The binder, a nanobody, covers a surface formed by the N-terminus, the end of a middle helix, the last helix and the C-terminal tail of a carrier domain-containing protein from an unclassified Azospirillum. All structures here, and all gains, losses and ties, are computed rather than measured.

Target sequence: MAVIRQVEAAIRTALFDPDILVDEQTTAADVDGWDSLSHVRIILEIEKRLGISIDGSEASYVKTVGELVDLIGRILSRSGKVIQR

Starting binder: QVQLVESGGGLVQAGDSLRVSCAGSGFIFEDFLMGWFRQAPGKEREFVASILDERYTDYADSVRGRFTISRDNAESMMYLQMNSLKPEDTAVYYCAARDLLDVENPTRGQFGYWGQGTQVTVSS

Predicted structure:
Amino acid sequence: MAVIRQVEAAIRTALFDPDILVDEQTTAADVDGWDSLSHVRIILEIEKRLGISIDGSEASYVKTVGELVDLIGRILSRSGKVIQR
Amino acid sequence: QVQLVESGGGLVQAGDSLRVSCAGSGFIFEDFLMGWFRQAPGKEREFVASILDERYTDYADSVRGRFTISRDNAESMMYLQMNSLKPEDTAVYYCAARDLLDVENPTRGQFGYWGQGTQVTVSS
Repeated sequence: MAVIRQVEAAIRTALFDPDILVDEQTTAADVDGWDSLSHVRIILEIEKRLGISIDGSEASYVKTVGELVDLIGRILSRSGKVIQR
Repeated sequence: QVQLVESGGGLVQAGDSLRVSCAGSGFIFEDFLMGWFRQAPGKEREFVASILDERYTDYADSVRGRFTISRDNAESMMYLQMNSLKPEDTAVYYCAARDLLDVENPTRGQFGYWGQGTQVTVSS
């Protein structure tokens, strides 16, 4: 599963723009409509799509889509430490 | 339907290596977080390792540096290479899968699919 493609899909959904393309170097300033309010929607959409919870303080330190992808990948892999019944 | 089948368990001596495998079927393998868990007699099942892809893996502290998880999405296989085995690694090892994308799956967000397990026994 390509995490960056899921992030791209979440951004497209949150910003109502199906033509948005991102790469690892992309910042919020590079994407029309990505501001502090829509950032919250983007994070919520990622959480919904991937079934994860992203700590707001961790999300606030990422500067690029690549860093967001890395954060998400680490969260996804760490979620296995919770005991499953 | 999702099926997970482990193989490769056995009896080994402390210090030996062993590789266990998991074959997946009935799902798009690459869209699942894959993991290994283990359960020793009289203990709760515990996390061993997980893999999203080669960049994003995680390990229980007790196995970090000794065990290596890997996956081959083309063959729908996951592996656990277990080196420097200790008697405390003795357990039934379970393959597990977590659906990442199907919003209608009621187990999404947790490891909802499990194999039958393969016994690994490490004698001193």

Numbering runs sequentially along each chain, with no antibody scheme. Edits are always to the binder, and each variant is made from and compared with the best design so far.

## Variant 1: L33->F/Y59->S

With L33->F in CDR1 and Y59->S in CDR2, predicted binding is much weaker. L33 rests against target L76, while Y59 has no steady contact. The variant has no reliable pose. A phenyl ring may crowd L76, but either edit could be responsible.

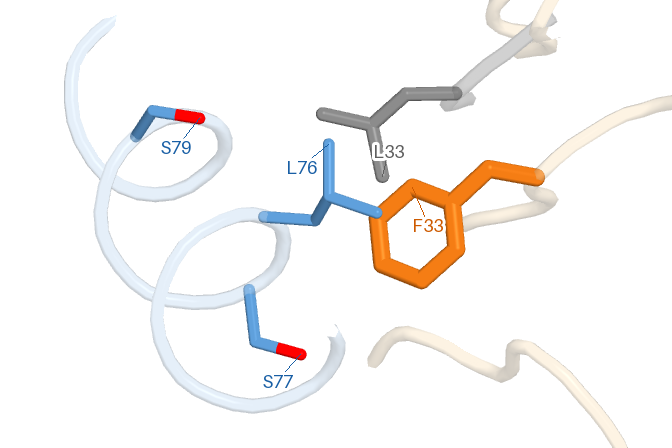
L33->F near target L76, S77 and S79, with the old side chain gray, the new one orange and target residues blue. In every panel, a dashed line is a polar contact in that particular model; some don't hold up in repeat predictions, and the text doesn't count them.

## Variant 2: L100->W/F111->Y

The CDR3 pair L100->W/F111->Y ranks worse. L100 touches target M1, and F111 lies against G80 and Q84, with a backbone hydrogen bond to Q84. Both replacements add bulk, perhaps too much, and the binder cannot be placed with confidence.

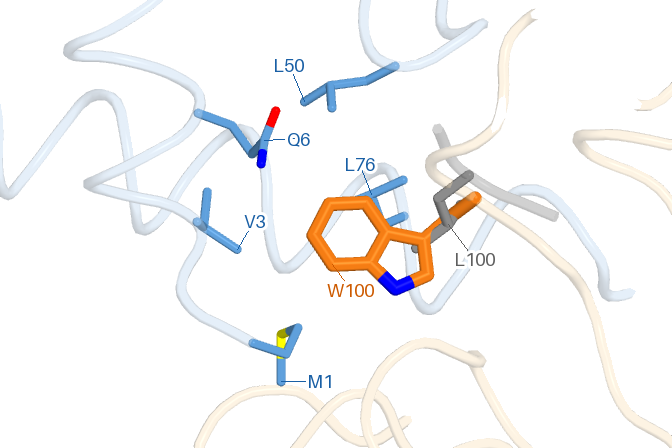
L100->W near target M1, Q6 and L76.

## Variant 3: R98->H

R98->H, in CDR3, is expected to be a much weaker binder. The arginine hydrogen-bonds to target S79 and the backbone of G51. No dependable pose emerges with histidine, which is probably too short to bridge them.

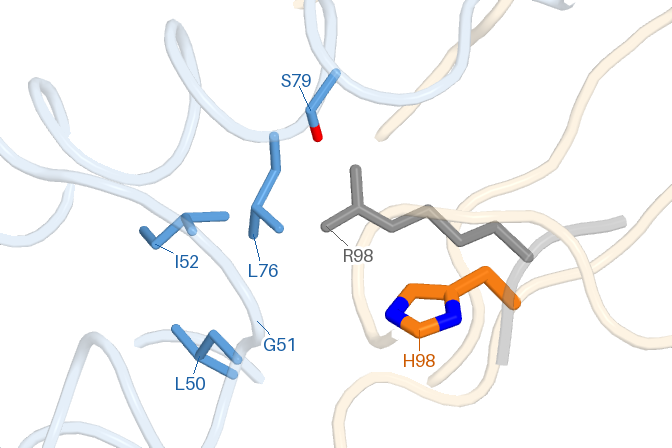
R98->H near target L50, G51 and S79.

## Variant 4: D31->F/T57->S

Combining D31->F in CDR1 with T57->S in CDR2 ranks far worse. D31 only grazes target M1, and T57 only grazes S77. These faint contacts do not explain why the pose becomes uncertain.

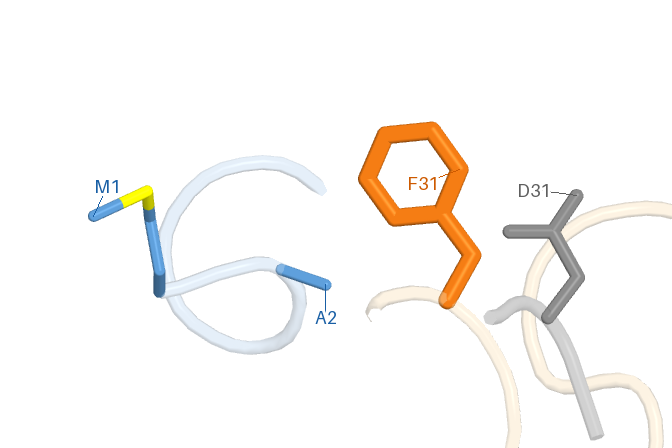
D31->F beside target M1 and A2.

## Variant 5: D31->P/Y56->A

Predicted binding is far weaker with D31->P in CDR1 and Y56->A in CDR2. Y56 lies on target D70 and G73 and hydrogen-bonds to D70, which takes a ring and hydroxyl that alanine lacks. Proline may also distort CDR1, so the lack of a reliable pose has two plausible causes.

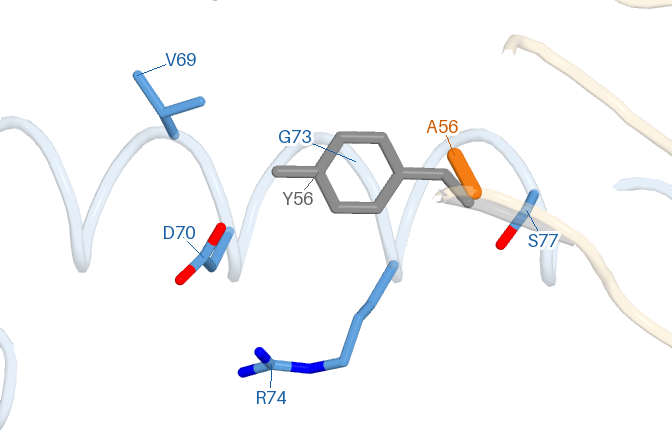
Y56->A, laid onto the earlier design's pose, near target D70, G73 and R74.

## Variant 6: D31->S

On its own, the CDR1 edit D31->S ranks much worse. No convincing pose remains, although the aspartate merely brushes target M1. Its charge or its effect on loop shape may matter, and its loss could also account for variants 4 and 5.

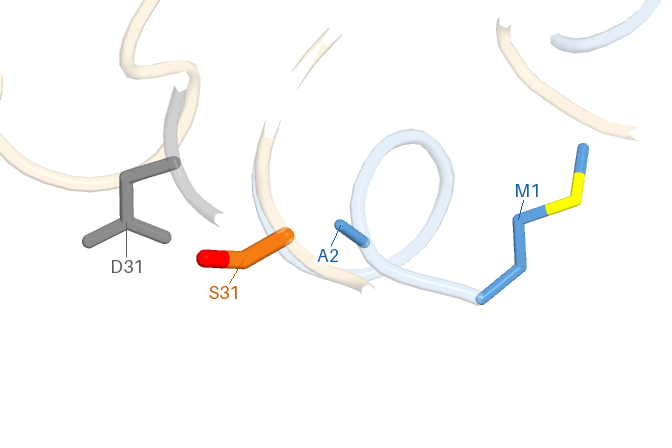
D31->S beside target M1 and A2.

## Variant 7: S50->R/T57->N

S50->R/T57->N, both in CDR2, is expected to be a far weaker binder. S50 hydrogen-bonds to the backbone of target S77, which T57 just reaches. The variant's placement is uncertain. Arginine may not fit where serine sits so close to the helix, though T57->N could contribute.

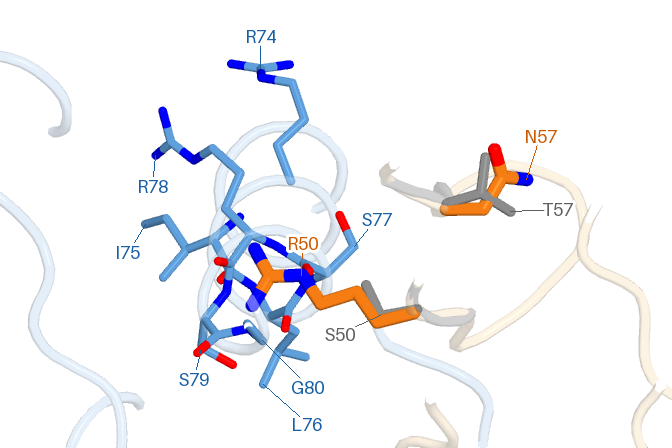
S50->R/T57->N, laid onto the earlier design's pose, near target S77, R78 and G80.

## Variant 8: L52->V

With L52->V in CDR2, predicted binding is much stronger. Leucine touches target L76, whereas valine touches both L76 and S77. Binder D53 gains contact with target A2 and a hydrogen bond to the V3 backbone, and binder E30 settles against M1. The binder's L33 loses target L76, and its R98 loses the bond to G51. The shorter side chain may let CDR2 approach the N-terminus. This becomes the best design so far.

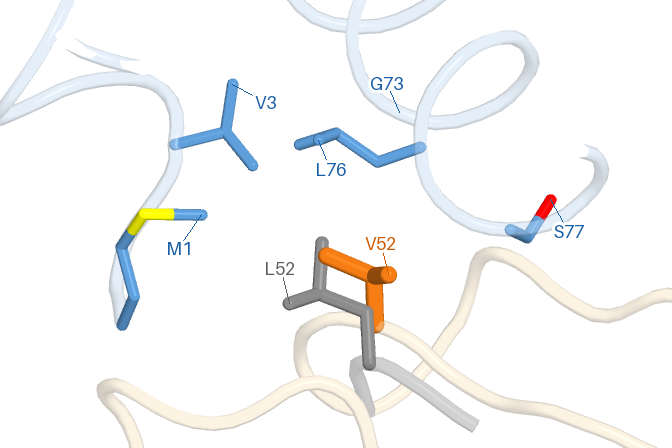
L52->V near target V3, L76 and S77.

## Variant 9: V52->Q/Y59->W

The CDR2 pair V52->Q/Y59->W ranks far worse. V52 sits on target L76 and S77, and Y59 now makes a backbone hydrogen bond to K81. No trustworthy pose is found. Polar glutamine may suit the L76 patch poorly, or tryptophan may be too large.

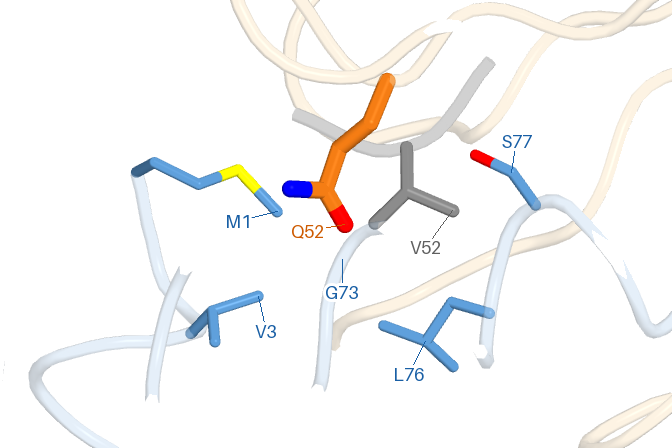
V52->Q near target G73, L76 and S77.

## Variant 10: E30->R/D53->E

Predicted binding is weaker with E30->R in CDR1 and D53->E in CDR2. R30 keeps the backbone-to-backbone bond with target M1 but loses the packing against it. E53 keeps the contact and hydrogen bond with target V3, while trading A2 for M1. The longer side chains may fit less snugly, though their effects cannot be separated.

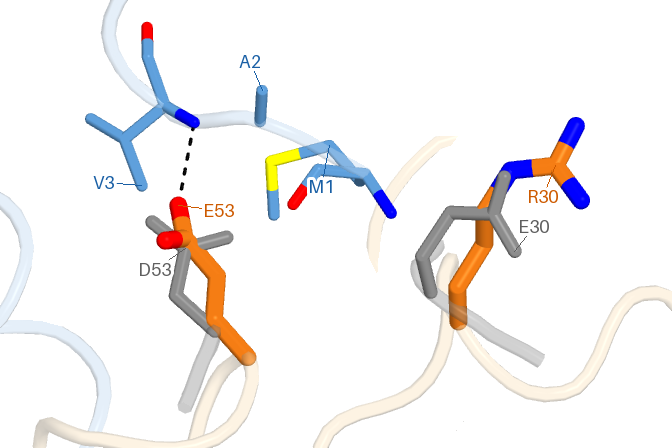
E30->R/D53->E near target M1, A2 and V3.

## Variant 11: D53->G

D53->G, in CDR2, is expected to be a much weaker binder. Aspartate lies against target A2 and V3 and hydrogen-bonds to the V3 backbone. Glycine makes no lasting contact, and binder L100 also loses M1. The aspartate appears to anchor the N-terminus in this pose.

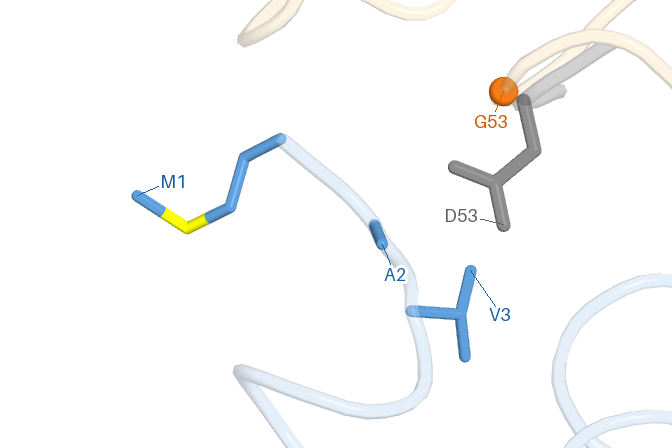
D53->G near target M1, A2 and V3.

## Variant 12: D53->G/L101->P

Pairing D53->G in CDR2 with L101->P in CDR3 ranks much worse. Besides removing the aspartate, this replaces a leucine that touches target M1 and Q6, and the pose is no longer reliable. D53->G is already costly alone, so proline's share is unclear.

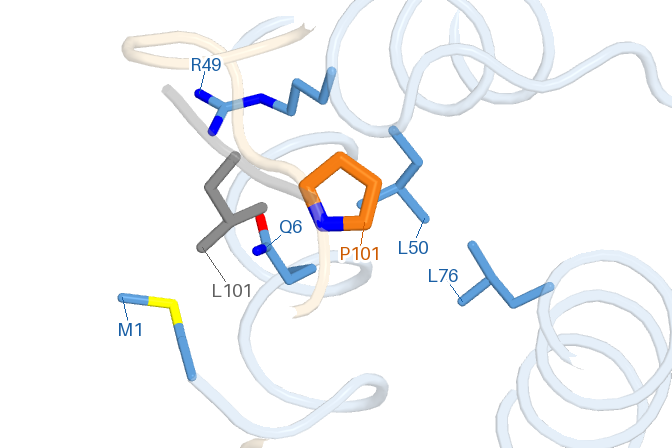
L101->P near target M1, Q6 and L50.

## Variant 13: E30->F

The CDR1 edit E30->F ranks worse. Phenylalanine keeps the backbone bond and packing with target M1 and also reaches A2, but binder D53 loses A2. The ring may simply displace a useful contact.

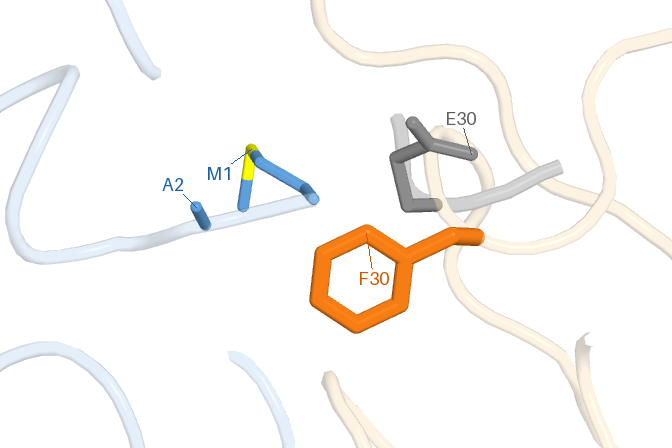
E30->F beside target M1 and A2.

## Variant 14: P106->A/R108->E

P106->A/R108->E, both in CDR3, is expected to be a stronger binder. P106 has no steady contact, while A106 rests on target L50. R108 hydrogen-bonds to the backbone of target R49, whereas E108 bonds backbone to backbone with G51.

The pose shifts. Binder D31 forms a salt bridge with target R5, D53 reaches M1, V52 moves from L76 to G73, and E30 leaves M1. Removing proline may free the loop, and glutamate may suit the region of target K48 and R49 better than arginine, but neither edit is tested alone. Both are carried forward.

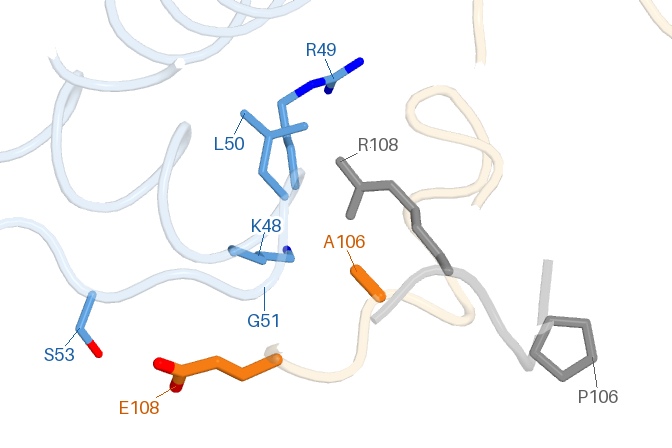
P106->A/R108->E, with the old binder laid onto the new pose, near target R49, L50 and G51.

## Variant 15: G109->I

Predicted binding is weaker with G109->I in CDR3. Isoleucine touches target S79 but gives up glycine's backbone hydrogen bond to Q84. Binder L100 loses its bond to target Q6 and V103 loses R49. At target M1, binder E30 and D31 gain contact as D53 loses it. The branched side chain probably disturbs the loop's fit.

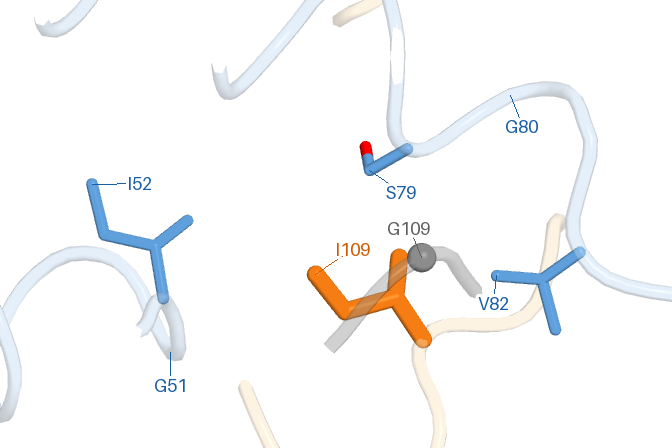
G109->I near target G51, S79 and G80.

## Variant 16: V52->L/T107->S

V52->L in CDR2 with T107->S in CDR3 ranks better. The restored leucine touches target V3, where valine touches G73. T107 skims target G51 and R85, and serine skims only G51. Binder D31, L33 and Y56 gain contact with target A2, L76 and R74 respectively, while D53 loses M1 and its bonds to the A2 and V3 backbones. Leucine may suit the shifted pose, although T107->S could be responsible. Both edits are kept.

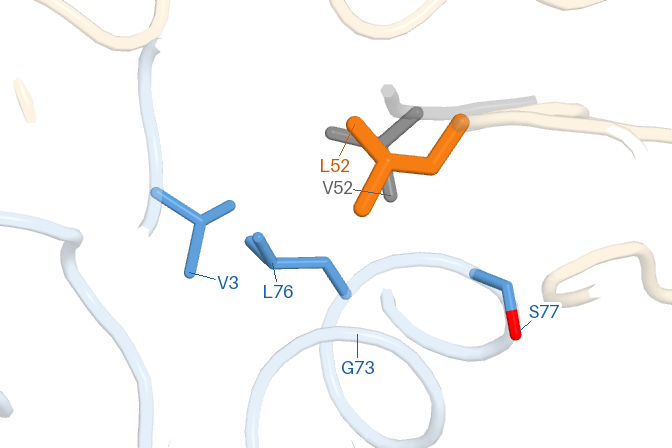
V52->L near target V3, G73 and L76.

## What the target wants

Variant 16 is the best design overall. It differs from the start by P106->A/T107->S/R108->E, has a confidently modelled interface and is expected to be a much stronger binder.

Final binder: QVQLVESGGGLVQAGDSLRVSCAGSGFIFEDFLMGWFRQAPGKEREFVASILDERYTDYADSVRGRFTISRDNAESMMYLQMNSLKPEDTAVYYCAARDLLDVENASEGQFGYWGQGTQVTVSS

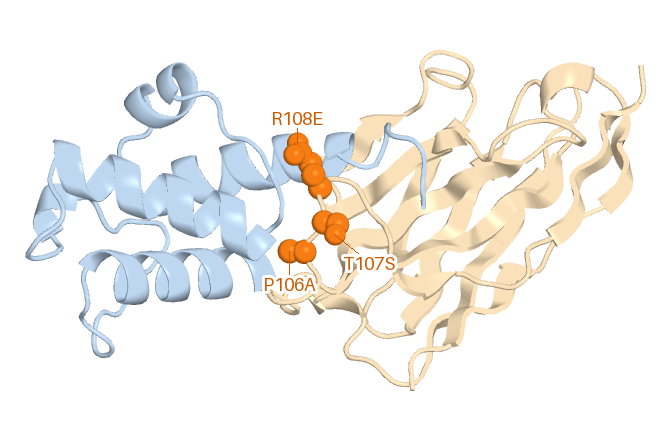
The final complex, with the target pale blue, the binder pale orange and side chains that differ from the start as orange spheres.

Along the target's last helix and tail, the predictions favor keeping binder Y56 on D70, G73 and R74, a small S50 against S77, and an acidic D58 paired with K81. Binder L33 covers target L76, and the aromatic F37, F47, F111 and W114 cover G80, K81 and Q84. Several of these positions are never edited, so the case for them rests on contacts alone.

At the target's N-terminus, the predictions favor aspartate at binder position 31, opposite R5, and an aliphatic side chain at 52, with the choice of valine or leucine apparently depending on the pose. Binder L100 and L101 add nonpolar contact with target A2. Near target L50 to S53, the favored CDR3 has a long hydrogen-bond donor at R98 and the combination of A106, S107 and E108, followed by G109 bonding to Q84.

The clearest things to avoid are shortening binder R98, replacing D31, adding a bulky side chain at 109 or a ring at 30, and removing the D53 side chain while it holds the target's N-terminus. Every variant that introduces a larger aromatic residue ranks worse, though most of them carry a second edit.